Design review of an antibody Fv against a NIPSNAP domain-containing protein

The target, a NIPSNAP domain-containing protein from a Deltaproteobacteria bacterium: MIFIAFASFPQAHLKEAATAFLSLKTLPPSIQRRGPYFKIEEGSEIEIITFYEFSADYNDKAKKFLESRYKSFADVPNFSVRIEPRMDMQEALLKLQIKQQ

The starting Fv: VH: DVQLQESGPSLVKPSQTLSLTCSVTGDSVGARSWSWIRKFPGNRLEYMGYVSKLLIKVYNPSLKSRISITRDTSKNQYYLDLNSVTTEDTATYYCANTQYGYWGQGTLVTVSA VL: DIVLTQSPATLSVTPGNSVSLSCRASQSIRHRLHWYQQKSHESPRLLIKFTTQLMSGIPSRFSGSGSGTDFTLSINSVETEDFGMYFCQQSRKFPYTFGGGTKLEIK

Modelled complex:
């Protein structure tokens, strides 16, 4: 199980976003981050994808921690984030009642 | 609790500058982004502009040459200046932080000779 | 500018019934749609931001849905305190714009 955070904000406020990112509390060792990864196109919002990996037992705690951590971006004008779970292939097969051999 | 309070004249003559003050209590004006929004007769709302924490100013193009939004951290206030007003600028003016949902009570400004 | 069209202009409802208010954008605004309530002689009150995010202190009978161009504010079991004006606002492209409003009134 992983969480993917999809964030976006206006290009004009990149400095506010960068300042907020640099001031974030350190993630606990139980959560591994990949990214952030940026999509930047002229005339568009800055879009960011970040991946957070953790053990399945930590699912509810990880989501609550990440939500709290993203509140640090509350003063970036028009900042938006959504945190979505994704499952790996084996988890997906189990959900569809299809077991890997 | 954060509170916003508009103050300024209720009557302004055409061609003059409309100047309003927003007093902020319970938060630092330097820590947030702050907006001005007005409501015309007939319930039409217009987002006039905002100033960011880092003093980036974003103005509605319909008001670009007439509008100025500034702040004073020592007084914990931010301001609206709207130049060369006409009767079409008659509205209730709100100061706000729309990201947190903070709004003042609004102040009616009438532009009349 | 992005135009937001709210319908209906007026919605009459008996307390206890559920209603849905529509907001349609002239172009895609993705998820960047916000809902406000404004009662007579009061300032706007932010109910929902980013389509579905209920603000702290807002009753759970309020919910939002939609994406792209079509958005809905739902009020489950309307209470007498819910009557007033409802506005949608987009923050996809500046200048941010508001819909014309829906008046929710007692039937």
């Amino acid at each position: 199980m992983i969480f993917i955070a999809f964030a976006s904000f206006p290009q004009a406020h990149l400095k506010e976003a960068a300042t907020a990112f640099l001031s974030l509390k350190t993630l606990p060792p139980s959560i591994q981050r990949r990214g952030p990864y940026f999509k930047i196109e002229e005339g568009s919002e800055i879009e960011i994808i970040t991946f957070y990996e953790f053990s399945a037992d930590y699912n509810d705690k990880a989501k609550k921690f990440l939500e709290s951590r993203y509140k640090s971006f509350a003063d970036v004008p028009n900042f938006s984030v959504r945190i979505e779970p994704r499952m790996d292939m084996q988890e997906a097969l189990l959900k569809l009642q299809i077991k890997q051999q | 609790d954060v509170q916003l309070q508009e103050s300024g004249p209720s009557l302004v003559k055409p061609s003059q500058t409309l100047s309003l003050t927003c007093s902020v209590t319970g938060d630092s004006v330097g820590a947030r982004s702050w907006s001005w929004i007005r409501k015309f007769p007939g319930n039409r709302l217009e987002y006039m502009g905002y100033v960011s924490k880092l003093l980036i100013k974003v103005y509605n193009p319909s008001l670009k040459s007439r509008i100025s939004i500034t702040r004073d951290t020592s007084k914990n206030q931010y301001y609206l200046d709207l130049n060369s007003v006409t009767t079409e600028d008659t509205a209730t003016y709100y100061c706000a932080n729309t990201q947190y949902g903070y709004w003042g009570q609004g102040t009616l400004v009438t532009v009349s000779a | 500018d992005i135009v937001l069209t709210q319908s209906p202009a007026t919605l009459s409802v008996t307390p206890g019934n559920s209603v849905s208010l529509s907001c349609r954008a002239s172009q895609s605004i993705r998820h960047r749609l916000h809902w406000y309530q404004q009662k007579s002689h009061e300032s706007p009150r932010l109910l929902i931001k980013f389509t579905t995010q209920l603000m702290s202190g807002i009753p759970s009978r309020f919910s939002g849905s939609g994406s792209g161009t079509d958005f809905t504010l739902s009020i489950n079991s309307v209470e007498t305190e819910d009557f007033g004006m409802y506005f949608c606002q987009q923050s996809r492209k500046f200048p941010y714009t508001f819909g014309g409003g829906t008046k929710l009134e007692i039937k």

The site centers on the target's D75–F79 loop, with H13, K15 and E16 on one side and S8, E45, E47 and S80 on the other. The Fv's CDR-H2 lies against H13, K15 and E16, while CDR-H1 and CDR-H3 meet the loop around D75. VL covers N78 through S80 and reaches S8, E45 and E47. Binder residues are labelled VH or VL, and those without a chain label belong to the target. Numbering is sequential along each chain. All structures and binding effects here are computed estimates, and none has been tested by experiment. Each candidate is compared with its parent, the best design up to that point.

Candidate 1 makes the substitutions VH S33→A/Y100→R. The serine only grazes D75 and P77, while the tyrosine rests on A74 and D75 and hydrogen bonds to the latter. The pair is computed to be favorable and is carried forward. VH R100 forms a salt bridge with D75, and VH A33 stays in light contact with P77. Charge pairing is a plausible source of the gain, though neither substitution is tested alone.

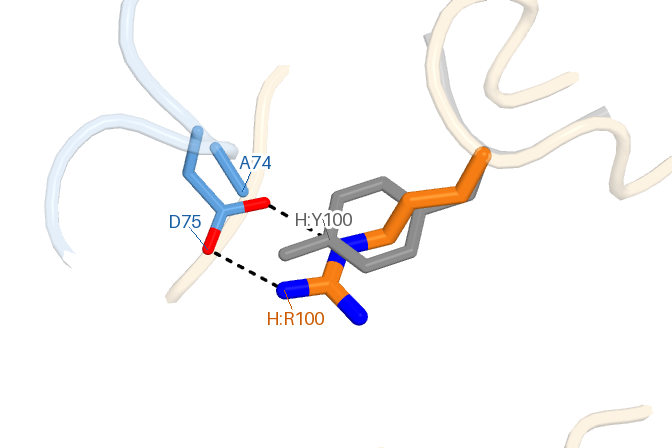
VH Y100→R beside target A74 and D75, with the old side chain gray, the new one orange and target residues blue. These views use one predicted model apiece and draw its polar contacts as dashes; the text follows the consensus of the predictions, so the two can differ.

Candidate 2 is VL R32→G/K93→R. VL R32 hydrogen bonds to the side chains and backbones of S8 and N78 and forms a salt bridge with E45, whereas VL K93 has no lasting contact. The modelled interaction gets stronger, and this becomes the parent. The glycine makes no stable contact and VL R93 just brushes G43. VL H31 gains a hydrogen bond to R82 and VH K53 settles against E16, while VH S52 loses its bond to E16. The old arginine may have carried a crowding or desolvation cost that outweighed its bonds.

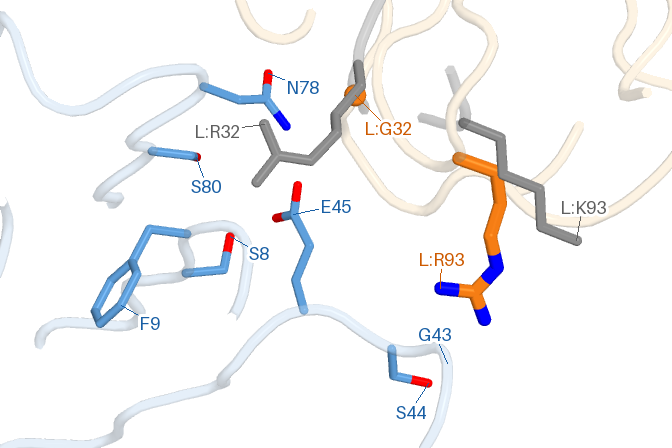
VL R32→G/K93→R with target S8, G43, E45, N78 and nearby residues.

Candidate 3 combines VH K53→R/VL R92→F. In the parent, the lysine lies against E16 and the arginine pairs with E47. This design is predicted to bind worse and is dropped. VH R53 adds a salt bridge to E16, but VL F92 hardly reaches E45 and cannot pair with E47. Losing a positive charge beside these glutamates probably costs more than the new bridge returns.

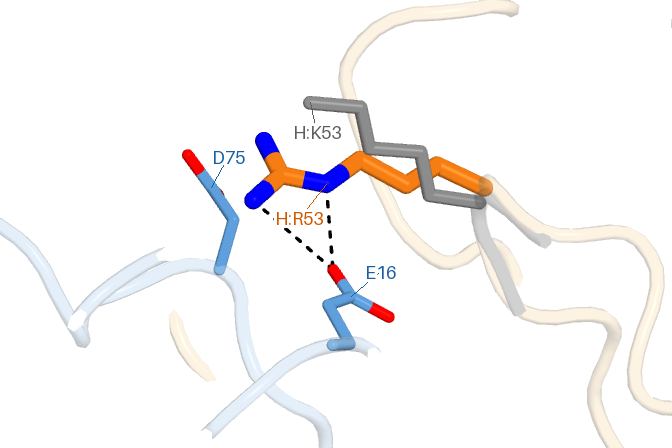
VH K53→R with target E16 and D75.

Candidate 4, VH R100→E/VL R30→K, replaces the arginines that form salt bridges with D75 and E47, respectively. The change is computed to be unfavorable. VH E100 only skims A74, and VH R32 also loses its hold on D75, which suggests repulsion between the acids. VL K30 keeps the bridge to E47 but sits near the like charge of target K39, a possible further penalty.

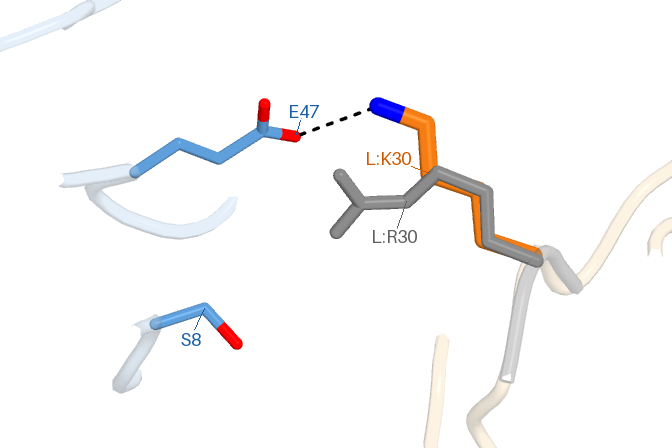
VL R30→K with target S8 and E47.

Candidate 5 carries VH L54→W/VH I56→L/VL R93→M. The original leucine rests on K15 and E16, the isoleucine rests on H13, and the arginine lightly touches G43. The modelled interaction gets far weaker, with no reliable placement of the Fv. Tryptophan may be too bulky against the helix, but there are no dependable contacts to show which substitution matters.

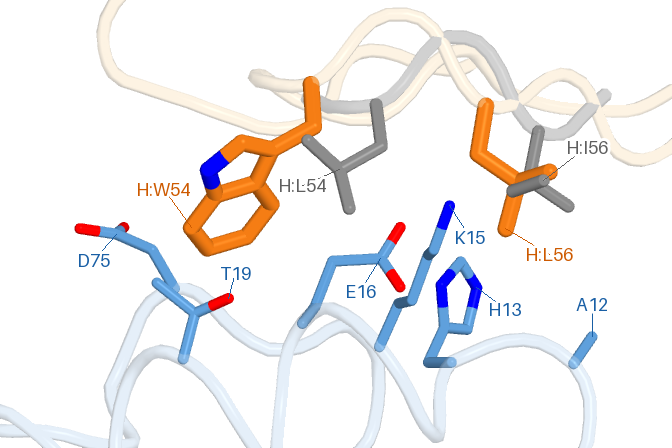
VH L54→W/I56→L with target H13, K15, E16 and surrounding residues.

In candidate 6, VH A33→I/VL R30→F, the outgoing alanine sits at the edge of P77 and the arginine pairs with E47. Predicted binding is much worse, and the arrangement of the complex becomes uncertain. Phenylalanine cannot keep the salt bridge, and a branched isoleucine may crowd the target loop. Either could be responsible.

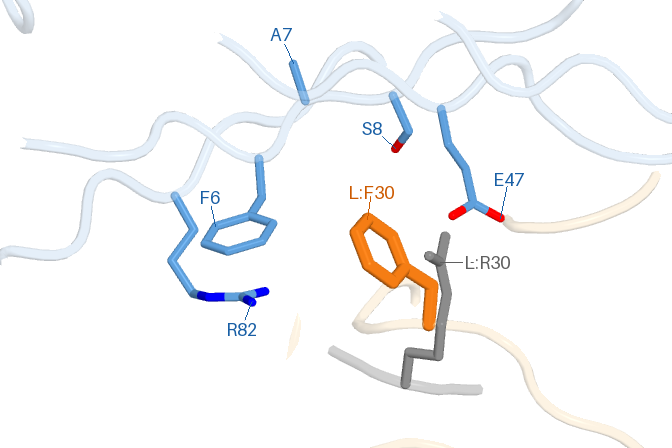
VL R30→F with target F6, A7, S8, E47 and R82.

Candidate 7, VH R100→Y/VL R93→Y, puts tyrosines in place of the arginine paired with D75 and the one grazing G43. It is computed to be strongly unfavorable and yields no trustworthy binding geometry. Reduced positive charge against an acidic site is a possible cause. The starting design does accommodate VH Y100, however, so that residue alone is an incomplete explanation.

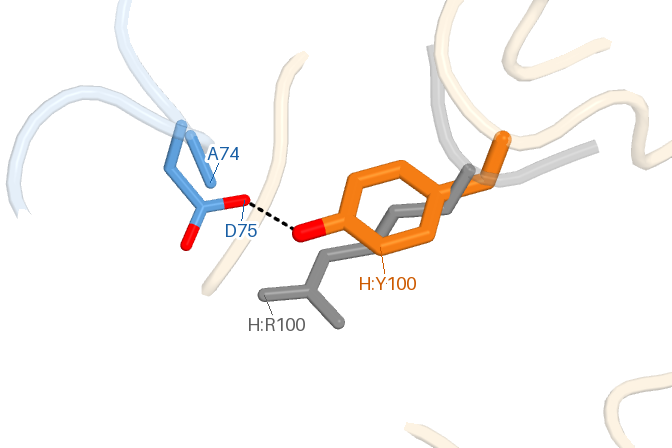
VH R100→Y with target A74 and D75.

Candidate 8 changes CDR-H2 with VH Y50→W/V58→T. The tyrosine hydrogen bonds to H13 and lies against both H13 and P77, while the valine has only marginal contact with H13. The design is predicted to bind far worse, and its position on the target is unresolved. The larger indole may not fit between H13 and P77, although the threonine could also contribute.

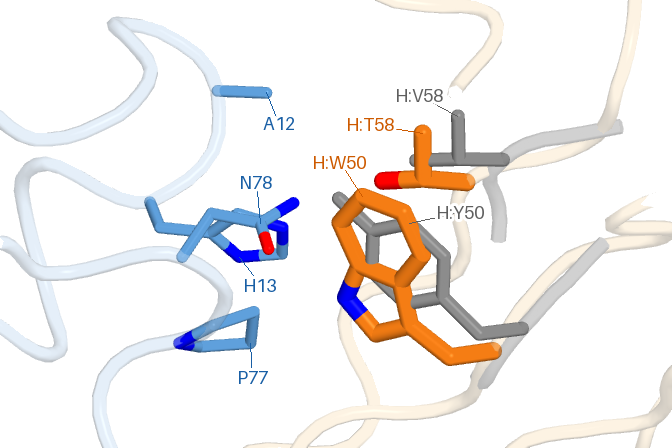
VH Y50→W/V58→T with target A12, H13, P77 and N78.

Candidate 9, VH Y50→V/VL Y96→F, replaces the same tyrosine at H13 and P77, along with one that just reaches N78. The modelled interaction weakens sharply, leaving no well-defined complex. Valine lacks both the reach and the polar group to bond with H13, which may matter, but the loss of the VL hydroxyl is not assessed separately.

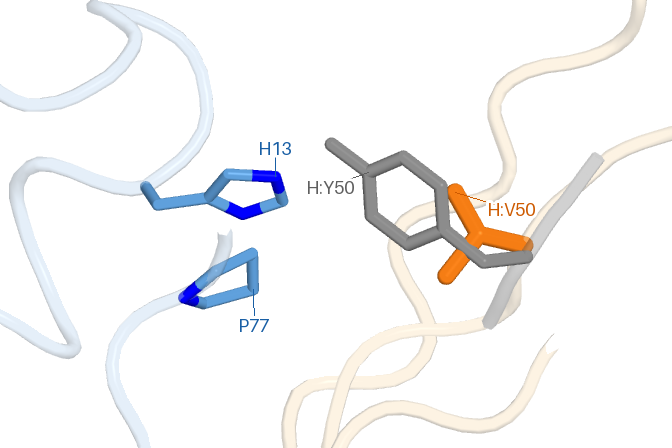
VH Y50→V laid onto the parent's pose, with target H13 and P77.

Candidate 10 is VH I56→T/VL R93→K. The isoleucine leans on H13, and the arginine makes glancing contact with G43. The computed effect is strongly unfavorable, and the Fv cannot be placed with confidence. The parent's contacts do not explain so large a response to such modest substitutions.

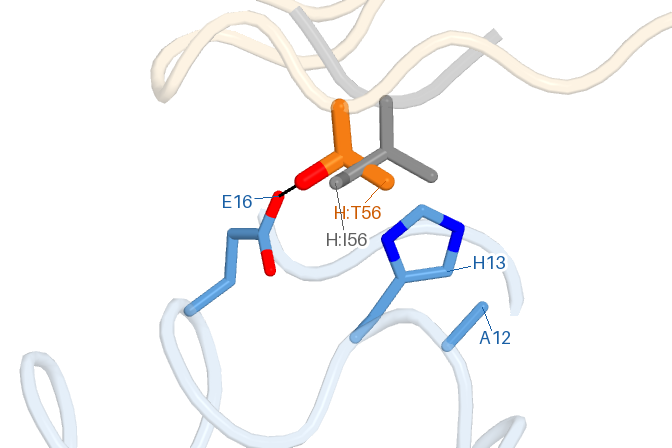
VH I56→T with target A12, H13 and E16.

Candidate 11 makes the single substitution VL S91→K, at a serine that hydrogen bonds to N78 through both backbone and side chain. It is predicted to bind worse. The lysine keeps the backbone bond and lies along N78, but the hydroxyl bond is gone. VL Y96 picks up a bond to N78, while VL F50 loses contact with F79. A small polar side chain appears to fit here better than a long charged one.

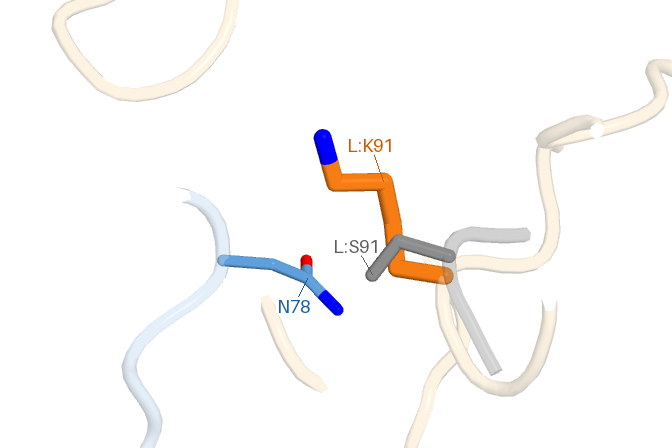
VL S91→K with target N78.

Candidate 12 brings together VH A33→P/VH R100→L/VL Y96→L. The arginine pairs with D75, and the alanine and tyrosine lightly touch P77 and N78, respectively. The modelled interaction gets much weaker, and no dependable pose emerges. Leucine cannot replace the salt bridge and proline may distort CDR-H1, but the individual effects cannot be separated.

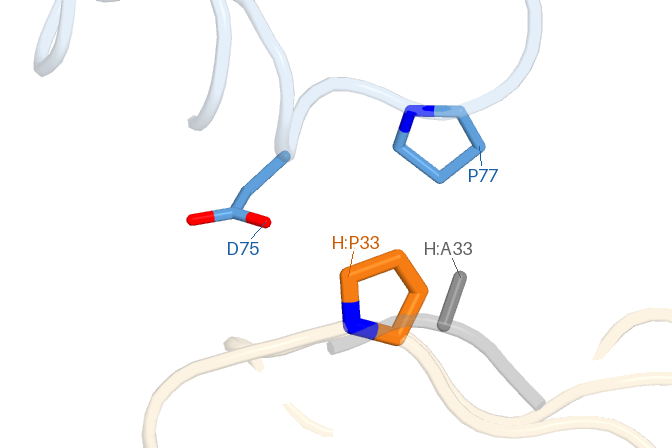
VH A33→P with target D75 and P77.

Candidate 13, still built on candidate 2, is VL G32→K, at a glycine with no persistent target contact. The substitution is computed to be favorable and gives a new parent. VL K32 forms a salt bridge with E45 and hydrogen bonds to S8 and the backbone of N78. Across the interface, VH S52 and the backbones of VH K53 and VH L54 gain bonds to E16, while VL H31 releases R82. Lysine seems to satisfy this polar patch without the bulk of the original arginine.

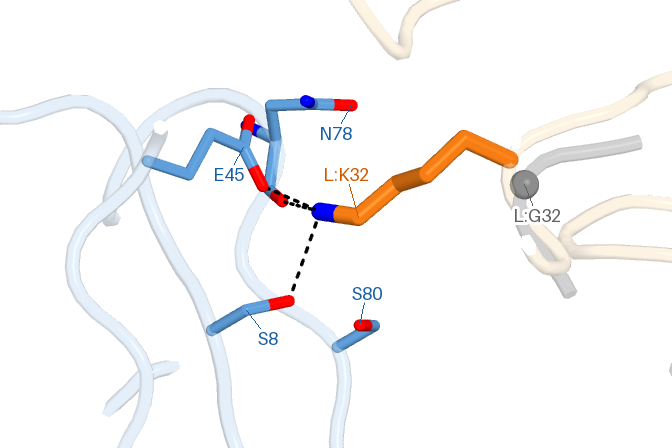
VL G32→K with target S8, E45, N78 and S80.

Candidate 14 is VL F50→Y/S91→G. The phenylalanine covers F79 and S80, and the serine bonds to N78. Predicted binding is far worse. VL Y50 bonds to the backbone of F79 but no longer packs against that residue, and VL G91 keeps only its backbone bond. Although VL Y96 engages N78, VL H31 loses its bond to S80 and VL K32 its bond to N78. The pair probably unsettles the polar network around the target loop.

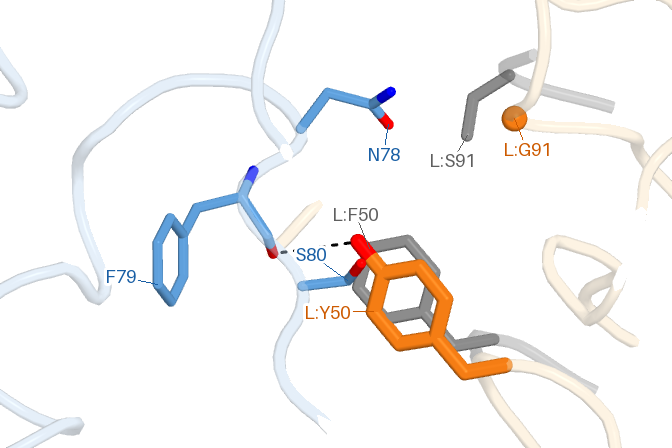
VL F50→Y/S91→G with target N78, F79 and S80.

Candidate 15, VH I56→T/VL K32→R, alters the isoleucine on H13 and the lysine that links S8, E45 and N78. The modelled interaction gets weaker. VH T56 stays against H13 and adds a hydrogen bond to E16, and VL R32 rebuilds its starting network, but the CDR-H2 backbone bonds to E16 disappear. The arginine is a suspect, since its removal was part of the gain in candidate 2, though this pair does not isolate it.

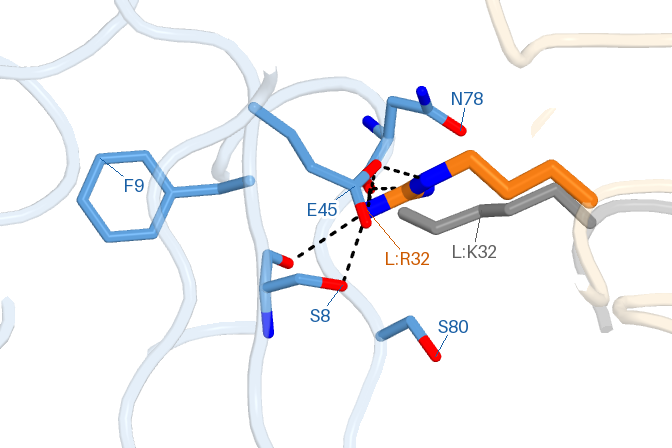
VL K32→R with target S8, F9, E45, N78 and S80.

Candidate 16 is VH Y50→H/I56→T/Q99→N. The tyrosine contacts H13 and P77, and the isoleucine contacts H13. The glutamine rests on P77 and bonds to the backbones of A74, V76 and N78. This design is predicted to bind better, and all three substitutions pass into the parent. VH H50 keeps the H13 bond and P77 contact, VH N99 preserves the backbone bonds, and VH T56 adds a bond to E16. VH A33 now packs against P77 and VH S52 against E16, although the CDR-H2 backbone bonds to E16 are lost. Together, the smaller side chains may let VH sit closer.

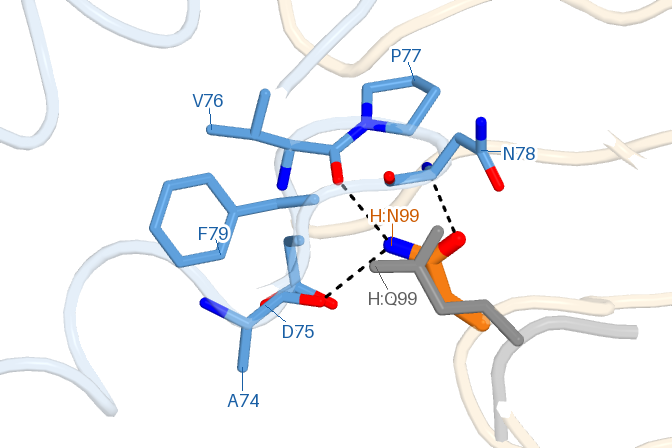
VH Q99→N with target residues A74 through F79.

Candidate 17 applies VL K32→R alone, replacing the lysine bonded to S8, E45 and the N78 backbone. It is computed to be unfavorable, so the lysine stays. Arginine reaches the same partners with additional hydrogen bonds, and the contacts therefore do not explain the loss. Its larger head group may be harder to accommodate, which would agree with candidates 2 and 15.

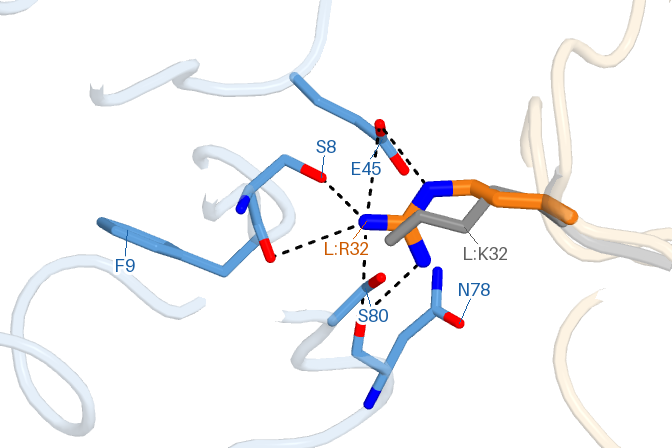
VL K32→R among target S8, F9, E45, N78 and S80.

Candidate 18 is VL R93→K, at an arginine that now hydrogen bonds to the backbone of G43. Predicted binding is essentially unchanged, and the parent is retained. Lysine only brushes G43, so that bond appears to be worth little. Both substitutions of candidate 10 are thus tolerated in later designs, suggesting that their effect depends on the surrounding sequence.

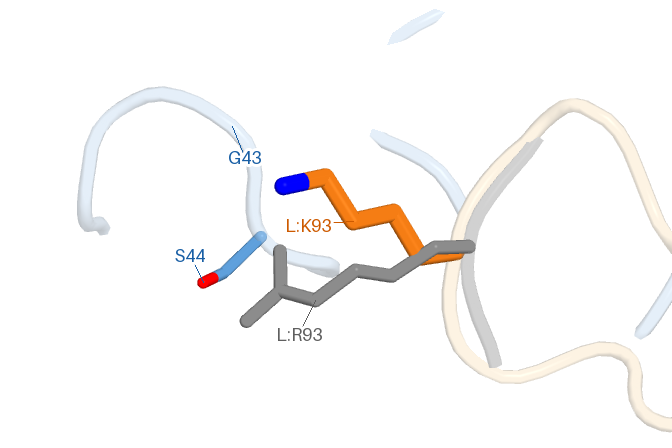
VL R93→K with target G43 and S44.

The best design overall is candidate 16, which carries VH S33→A/Y50→H/I56→T/Q99→N/Y100→R and VL R32→K/K93→R. It is predicted to bind far better than the starting Fv, and its interface is modelled with confidence.

Its sequence: VH: DVQLQESGPSLVKPSQTLSLTCSVTGDSVGARAWSWIRKFPGNRLEYMGHVSKLLTKVYNPSLKSRISITRDTSKNQYYLDLNSVTTEDTATYYCANTNRGYWGQGTLVTVSA VL: DIVLTQSPATLSVTPGNSVSLSCRASQSIRHKLHWYQQKSHESPRLLIKFTTQLMSGIPSRFSGSGSGTDFTLSINSVETEDFGMYFCQQSRRFPYTFGGGTKLEIK

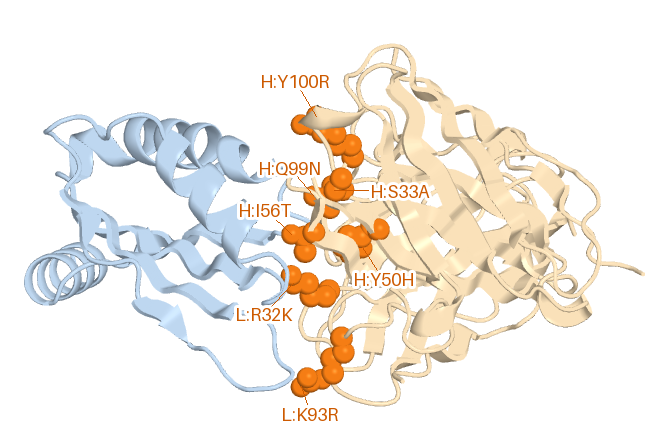
The whole final complex, with the target pale blue, the binder pale orange and side chains that differ from the start as orange spheres.

For this target, the predictions favor positive charges facing the site's acids: VH R32 and VH R100 at D75, VL R30 at E47, and VL K32 at E45. The evidence is cleanest at VL 32, where single substitutions put lysine ahead of both glycine and arginine. VL 93 accepts either arginine or lysine in the final design.

Around the central loop, they favor compact side chains that hydrogen bond. VH N99 engages the target backbone and VL S91 holds N78, while VH A33 and VH H50 lie against P77. On one flank, VL F50 covers F79 and S80, and VL H31 bonds to S80. On the other, VH H50 bonds to H13, the hydroxyls of VH S52 and VH T56 bond to E16, and VH L54 rests on the helix.

The predictions argue against lysine at VL 91 and arginine at VL 32. With less certainty, because these substitutions come in combinations, they also disfavor removing the positive charge at VH 100, VL 30 or VL 92, tryptophan at VH 50 or VH 54, valine at VH 50, isoleucine or proline at VH 33, and VL F50→Y/S91→G. A close fit with complementary charge appears to count for more here than extra hydrogen bonds.